# Designing a minibinder against a Lachnospiraceae PqqD family protein

The target is a PqqD family protein from Lachnospiraceae.

Target sequence: MGRKKEKKENYLDYVFMKNPAYAWKEKEDGLVCLIIEWKGFYHWLAQKVFHRPKQSEIAMDALGSFVWKQLDGKRDMHEVAELVKQEFGEKADPVYERLIKFVEIMRDNKFVLLKEERKDA

Starting binder sequence: QKFKIDFDILKKLVNEMANSKDKKEFLKIFKKLVKYVRKSDKYKKYANQLQIMYDELKKSDAPFDKDQMLKLIRFVLLKIKAESGVINIKVIQ

Structure prediction before any mutation:
């Protein structure tokens, strides 16, 4: 049996958008923070489990913050990777693996949504 | 010697919960998730958090909101991923 197409190659053609259900803010240091709101019974449950009086927040590092800002529903992952290379140089290496891992986790958590994928010719 | 969490297994269980047809089926799969995470001594505190969430959901007469419950579960699993070093994030508050 042969192997299927590389997952990395498929992700390079993907276009992601931020999920509008999740607010986010840019802090004074330029880093992105995602905001997670809980509702009703689930707000109460979150307080019980996490001891949080308000919303939950997720702070991203410099690379994650930069990537997040580029996910505009228009750029594919190849274009985002090129922007990451320009911004961080060698510090982003291995850029494709790191980008795909970050975006995959964001997608799994529904923080970003797949808007389109390019089809093979 | 030490059990290591396979994140692909966690993703599969979460997808099964997302595809569940009702609260009863959701709870059945959620129980499997709690048991799986509990196998890890390293992440015992997160298994405890998931257990509390399971017990309270099971007892609750509140309208079941699968999407809200999955947000909570995914948030705990994200803390595990962050602590494991798979992703560079910090959970604040």
């Amino acid at each position: 049996m042969g192997r299927k197409k590389e997952k990395k190659e498929n992700y390079l053609d993907y276009v992601f958008m931020k999920n509008p259900a999740y607010a986010w803010k840019e802090k004074e240091d330029g880093l992105v923070c995602l905001i997670i709101e809980w509702k009703g019974f689930y707000h109460w449950l979150a307080q019980k489990v996490f001891h949080r009086p308000k919303q939950s927040e997720i702070a991203m590092d410099a690379l994650g913050s930069f990537v997040w800002k580029q996910l505009d529903g228009k750029r594919d992952m190849h274009e985002v990777a090129e922007l990451v290379k320009q911004e961080f140089g060698e510090k982003a290496d291995p850029v494709y693996e790191r980008l795909i891992k970050f975006v995959e986790i964001m997608r799994d958590n529904k923080f970003v949504l797949l808007k389109e994928e390019r089809k093979d010719a | 010697q030490k059990f290591k969490i396979d994140f692909d297994i966690l993703k599969k269980l979460v997808n099964e919960m997302a595809n569940s047809k009702d609260k009863k089926e959701f709870l059945k799969i959620f129980k499997k998730l709690v048991k799986y995470v509990r196998k890890s001594d390293k992440y015992k505190k997160y298994a405890n958090q998931l257990q509390i969430m399971y017990d309270e959901l099971k007892k609750s007469d509140a309208p079941f909101d699968k999407d809200q419950m999955l947000k909570l579960i995914r948030f705990v699993l994200l803390k595990i991923k962050a602590e494991s070093g798979v992703i560079n994030i910090k959970v604040i508050q």

Every structure and every effect on binding described here is a computational prediction, not a measurement.

## K71->L

This replacement is predicted to be neutral. In the binder's fourth helix, lysine touches the target's Y22 and W38 and hydrogen-bonds to the E37 backbone. Leucine trades that bond for contact with I36, while binder L78 and K11 lose some contacts. Gains and losses may cancel, and the starting design remains the reference.

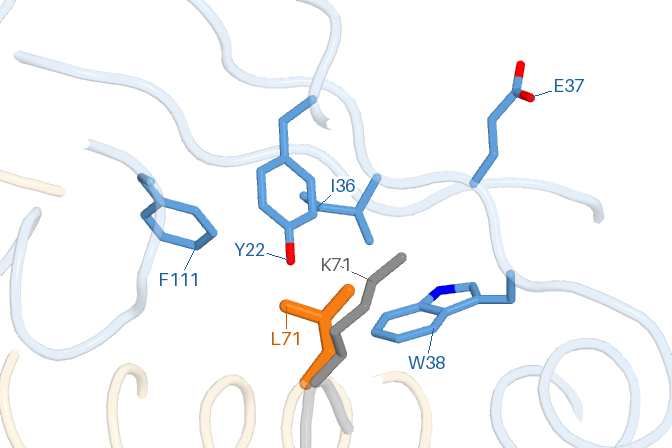
K71->L beside the target's Y22, I36, E37 and W38, with the old side chain gray, the new one orange and target residues blue. The close-ups each come from a single predicted structure, whose polar contacts are dashed; some don't hold up in repeat predictions, and the text doesn't count them.

## R74->K

Predicted affinity holds steady. Like arginine, lysine hydrogen-bonds to the target's D108 backbone and rests against N109. It also avoids the like-charged K110, but that brings no evident benefit, so arginine stays.

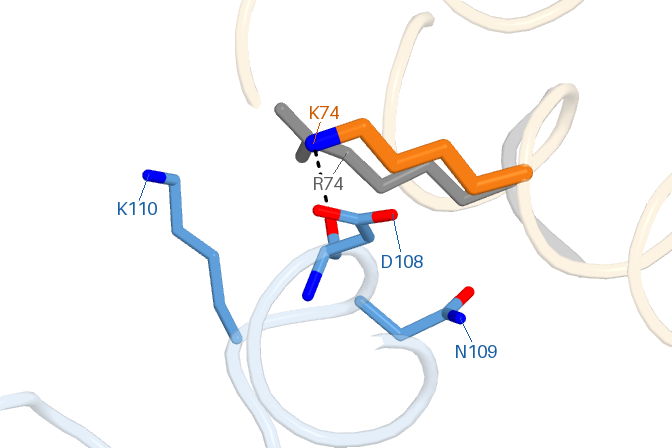
R74->K with the target's D108, N109 and K110.

## I87->V

The mutant scores level with the reference in silico and is set aside. From a binder loop, isoleucine reaches the target's F102 and I105. Valine, one carbon smaller, keeps only I105, a loss tolerated in this design.

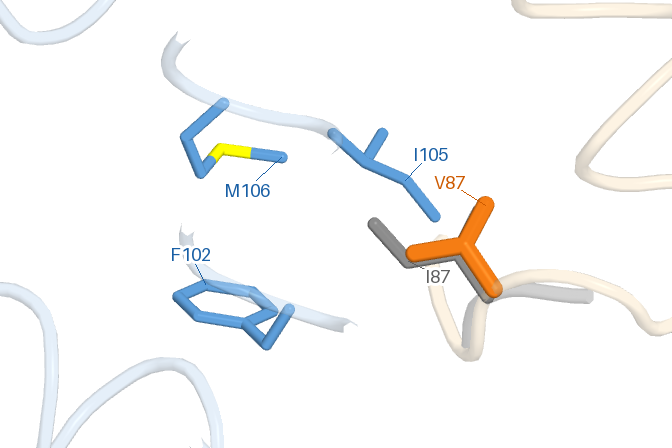
I87->V with the target's F102 and I105.

## I89->L

Predicted binding is essentially unchanged. Isoleucine in the binder's strand touches the target's I58, and leucine adds M60 and M106. Binder L78 and K79 lose contacts, however, perhaps offsetting the extra hydrophobic packing. Isoleucine is retained.

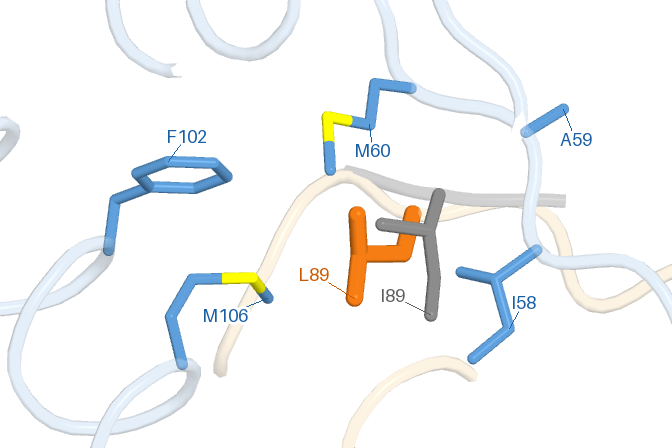
I89->L with the target's I58, M60 and M106.

## R74->L

The computed effect is again neutral, and the reference stands. Leucine still meets the target's N109, but gives up the bond to D108 and the contact with K110. Neither the positive charge nor that hydrogen bond seems essential here.

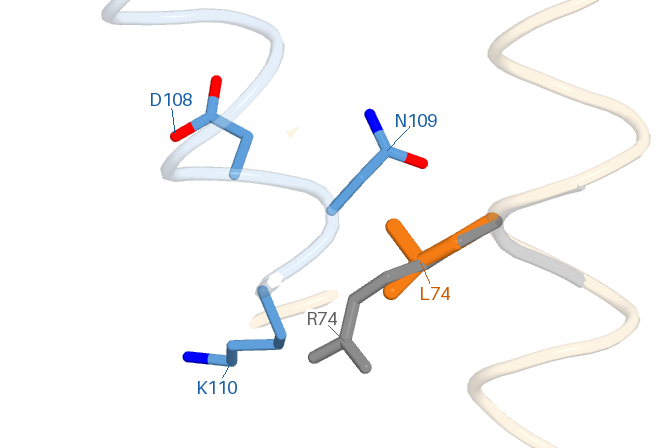
R74->L with the target's D108, N109 and K110.

## L78->Y

Predicted affinity falls, so the mutant is dropped. Leucine in the fourth helix sits against the target's I58, N109 and F111. Tyrosine adds I105 and M106, but binder K79 loses the target's F50, and binder I87 cedes F102 to I89. The bulky ring may crowd a site better sized for leucine.

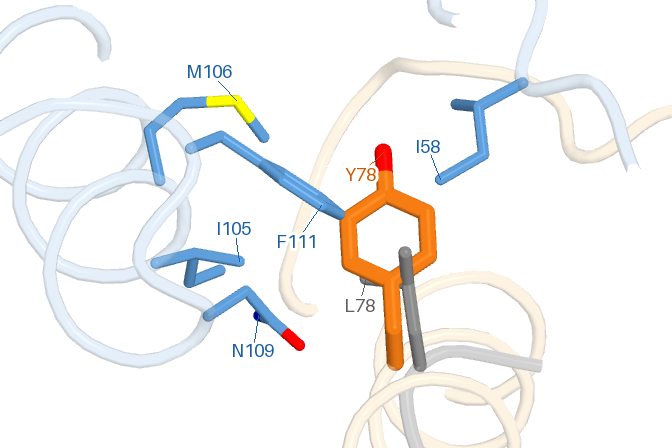
L78->Y among the target's I58, I105, M106, N109 and F111.

## Q68->E

This mutant outperforms the reference in silico and takes its place. Glutamine in the fourth helix touches the target's K39 and Y42, whereas glutamate touches only Y42. The contacts alone do not explain the gain. A negative charge near K39 is a plausible cause, although no salt bridge appears.

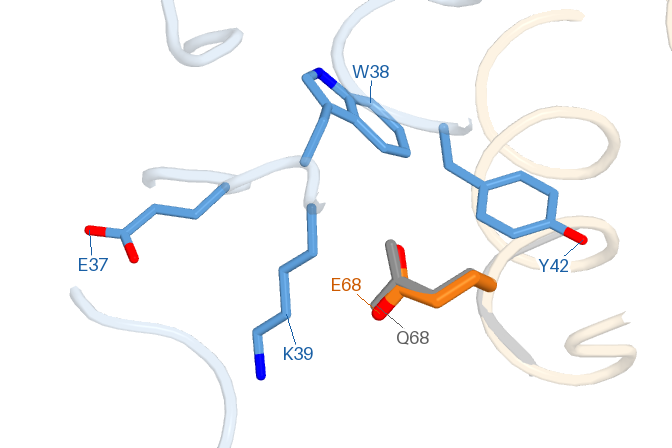
Q68->E with the target's K39 and Y42.

## I89->A

Alanine makes a poorer predicted binder and is discarded. Where isoleucine leans on the target's I58, the lone methyl group only grazes I58 and A59. Binder N88 gains a backbone bond to the target's D61, apparently too little compensation. Since leucine is tolerated, position 89 probably needs hydrophobic bulk.

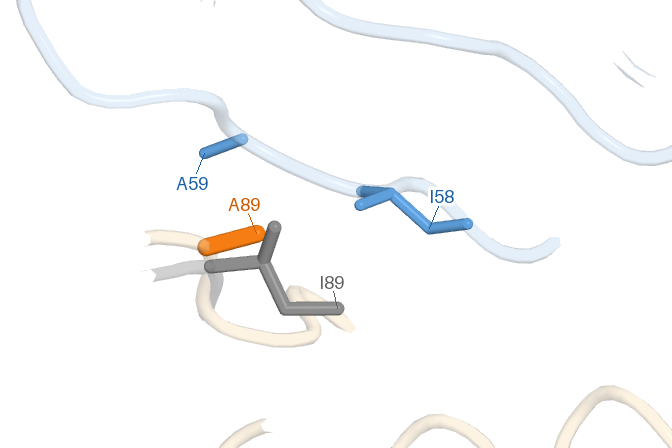
I89->A with the target's I58 and A59.

## K79->Y

The replacement is predicted to be deleterious, and lysine stays. Both side chains reach from the fourth helix to the target's F50. Pairing aromatic rings can be favorable, but tyrosine finds no new partner, and the contacts leave the decline unexplained.

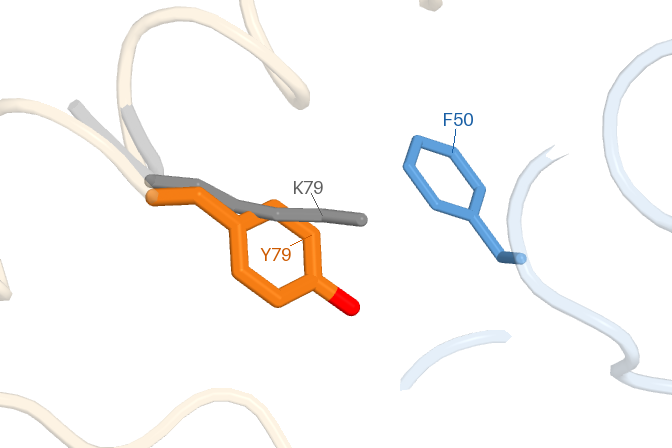
K79->Y next to the target's F50.

## E68->D

Predicted affinity barely moves. Aspartate is shorter than glutamate but keeps both the charge and the contact with the target's Y42. This fits the idea that charge matters more than reach here. Glutamate remains in the reference.

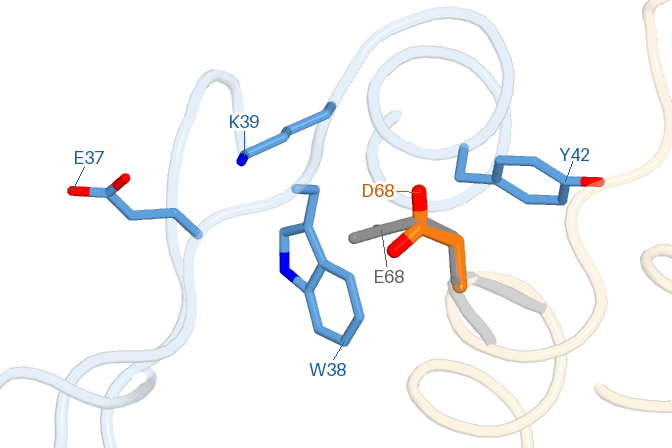
E68->D with the target's K39 and Y42.

## K81->Q

Predicted affinity rises, and the new reference carries Q68->E + K81->Q. Lysine and glutamine in the fourth helix both touch the target's I105, so the contacts offer no explanation. An uncharged side chain may simply be easier to accommodate beside that hydrophobic residue.

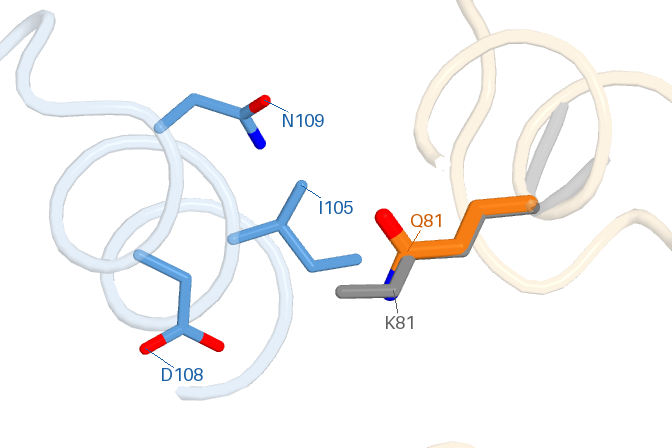
K81->Q with the target's I105, D108 and N109.

## E68->M

Methionine underperforms in silico and is not kept. In the current reference, glutamate touches the target's K39 and Y42. Methionine swaps K39 for W38, and binder K71 loses its bond to the target's E37 backbone. Both acidic residues fare better than either uncharged one, which strengthens the case for negative charge.

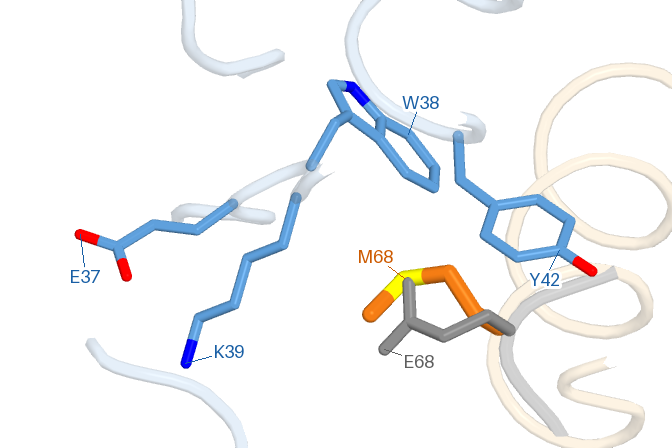
E68->M with the target's W38, K39 and Y42.

## D65->E

This loop replacement is predicted to make little difference, so aspartate stays. Both residues touch the target's Y42 and hydrogen-bond to it through their backbone, which would explain why side-chain length matters little. Binder E68 loses contact with the target's K39 at no apparent cost.

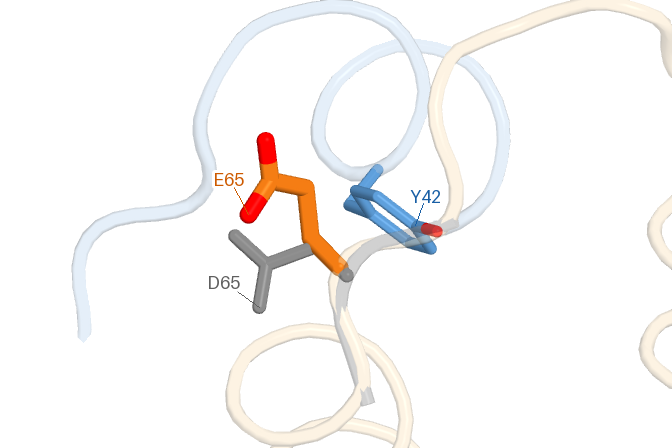
D65->E next to the target's Y42.

## I87->V

On the current reference, valine scores below isoleucine in silico and is left out. As before, it keeps the target's I105 and loses F102. The same replacement was neutral before Q68->E + K81->Q, so its cost may depend on the rest of the binder, though the contacts do not show how.

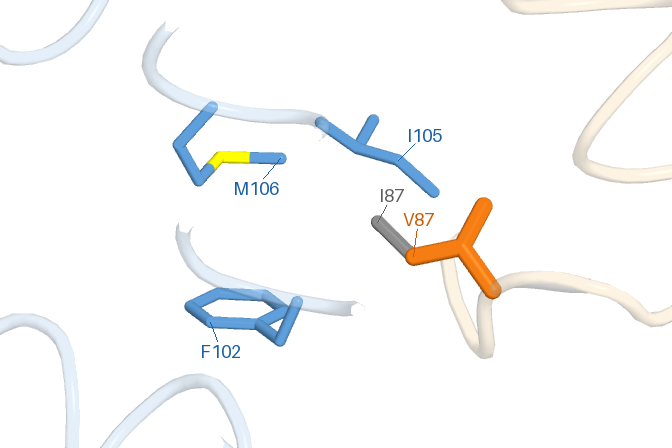
I87->V with the target's F102, I105 and M106.

## L78->F

The mutant is a poorer predicted binder, and leucine is retained. Phenylalanine adds the target's I105 to leucine's contacts, but the neighborhood rearranges. Binder I89 shifts from the target's I58 to M60 and F102, while binder R74 and K79 lose their links to D108 and F50. Tyrosine also fares worse, suggesting that ring bulk is the problem.

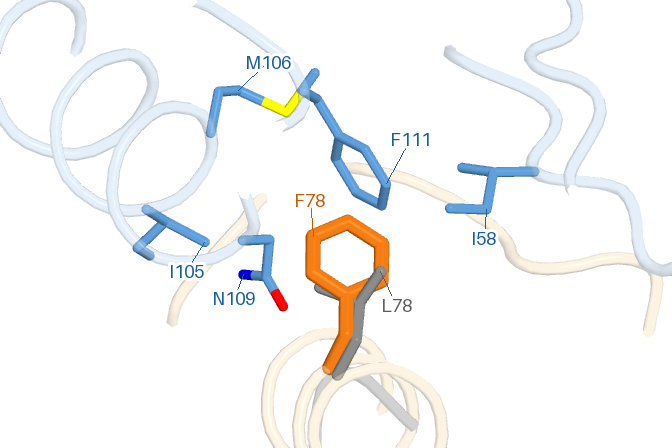
L78->F among the target's I58, I105, N109 and F111.

## I87->M

Predicted affinity drops, so isoleucine stays. Though longer, methionine also misses the target's F102 and keeps only I105. Binder K71 and R74 lose contacts too. Isoleucine's particular branched shape may be what lets it span both target residues.

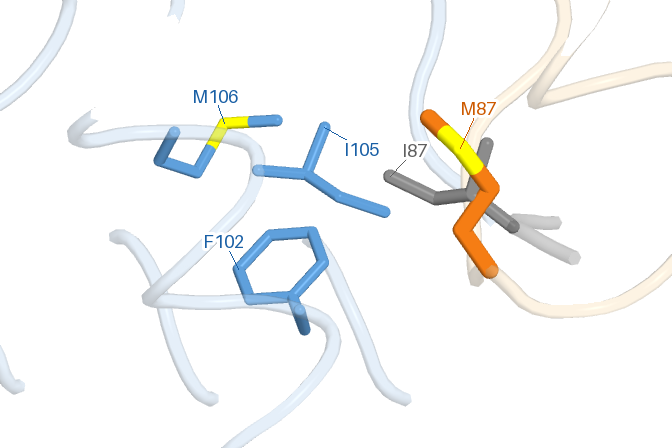
I87->M with the target's F102 and I105.

## N88->P

Proline is predicted to be deleterious and is not adopted. In the reference, this loop asparagine only brushes the target's M60 and D61. Proline gains a backbone bond with D61 and contact with F102, but binder I87 loses F102, and K71 and L78 also shed contacts. A stiffer loop may hold its neighbors less favorably.

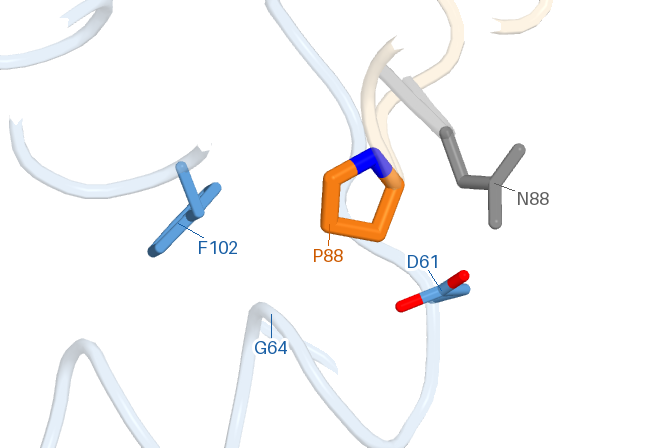
N88->P with the target's D61 and F102.

## Q93->I

The mutant underperforms in silico, and glutamine is kept. At the binder's C-terminus, glutamine touches the target's F50, whereas isoleucine meets P53 instead. Leaving F50 may be the cost, or this chain end may prefer a polar residue.

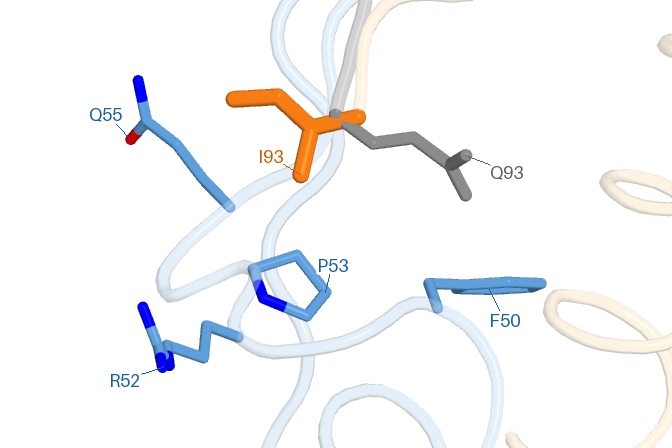
Q93->I with the target's F50, R52 and P53.

## L72->P

Predicted affinity rises, and this mutant becomes the reference. Leucine in the fourth helix touches the target's W38, Y42, L45, A46 and F50, of which proline keeps only W38 and F50. In the third helix, binder M53 gains the target's F50 and binder L57 gains L45, while I52, D65 and E68 lose contacts.

Proline often disrupts helices, so this is a surprise. Its compact ring, or a slight bend, may let the third helix settle differently against the target.

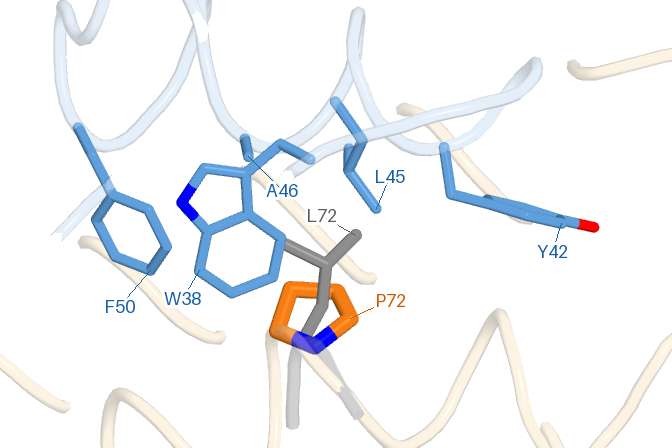
L72->P among the target's W38, Y42, L45, A46 and F50.

## Q68->E + L72->P + K81->Q

The best design carries these three replacements. It is a far better predicted binder than the start, and its interface is modelled with confidence.

Final binder sequence: QKFKIDFDILKKLVNEMANSKDKKEFLKIFKKLVKYVRKSDKYKKYANQLQIMYDELKKSDAPFDKDEMLKPIRFVLLKIQAESGVINIKVIQ

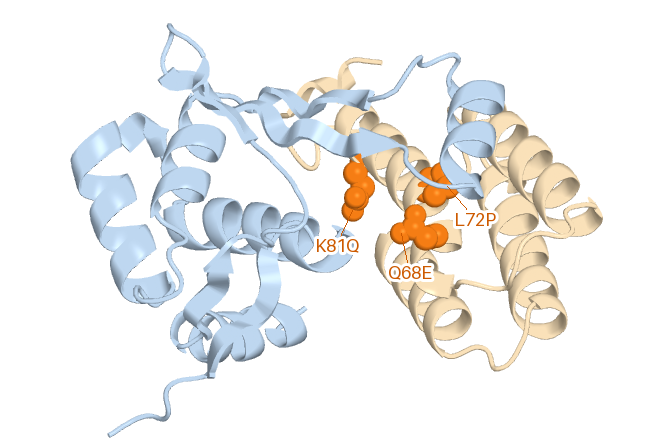
The final complex, with the target pale blue, the binder pale orange and side chains that differ from the start as orange spheres.

## What the predictions favor

The target seems to want closely fitted hydrophobic side chains on two patches. On the first, binder M53, L57, P72, F75 and V76 cover the target's W38, L45, V49 and F50. Of these, only position 72 was varied, and proline is favored over leucine there. On the second, binder L78, I87 and I89 cover the target's I58, F102, I105 and F111. The predictions favor leucine at 78, isoleucine at 87, and isoleucine or leucine at 89.

Around these patches, they favor an acidic residue at binder position 68, near the target's K39 and Y42, and glutamine over lysine at 81. Binder positions 65, 71 and 74 tolerate the replacements tried. The final model also retains salt bridges from binder K11 to the target's E104 and D108, and from binder E56 to K48. Backbone bonds join binder K90 and I92 to the target's A59 and E57. These salt bridges and backbone bonds were never tested directly.

The predictions argue against aromatic rings at binder position 78, tyrosine at 79, methionine at 68, methionine or valine at 87, proline at 88, alanine at 89 and isoleucine at 93. Extra contacts at one position are a poor guide when its neighbors lose theirs.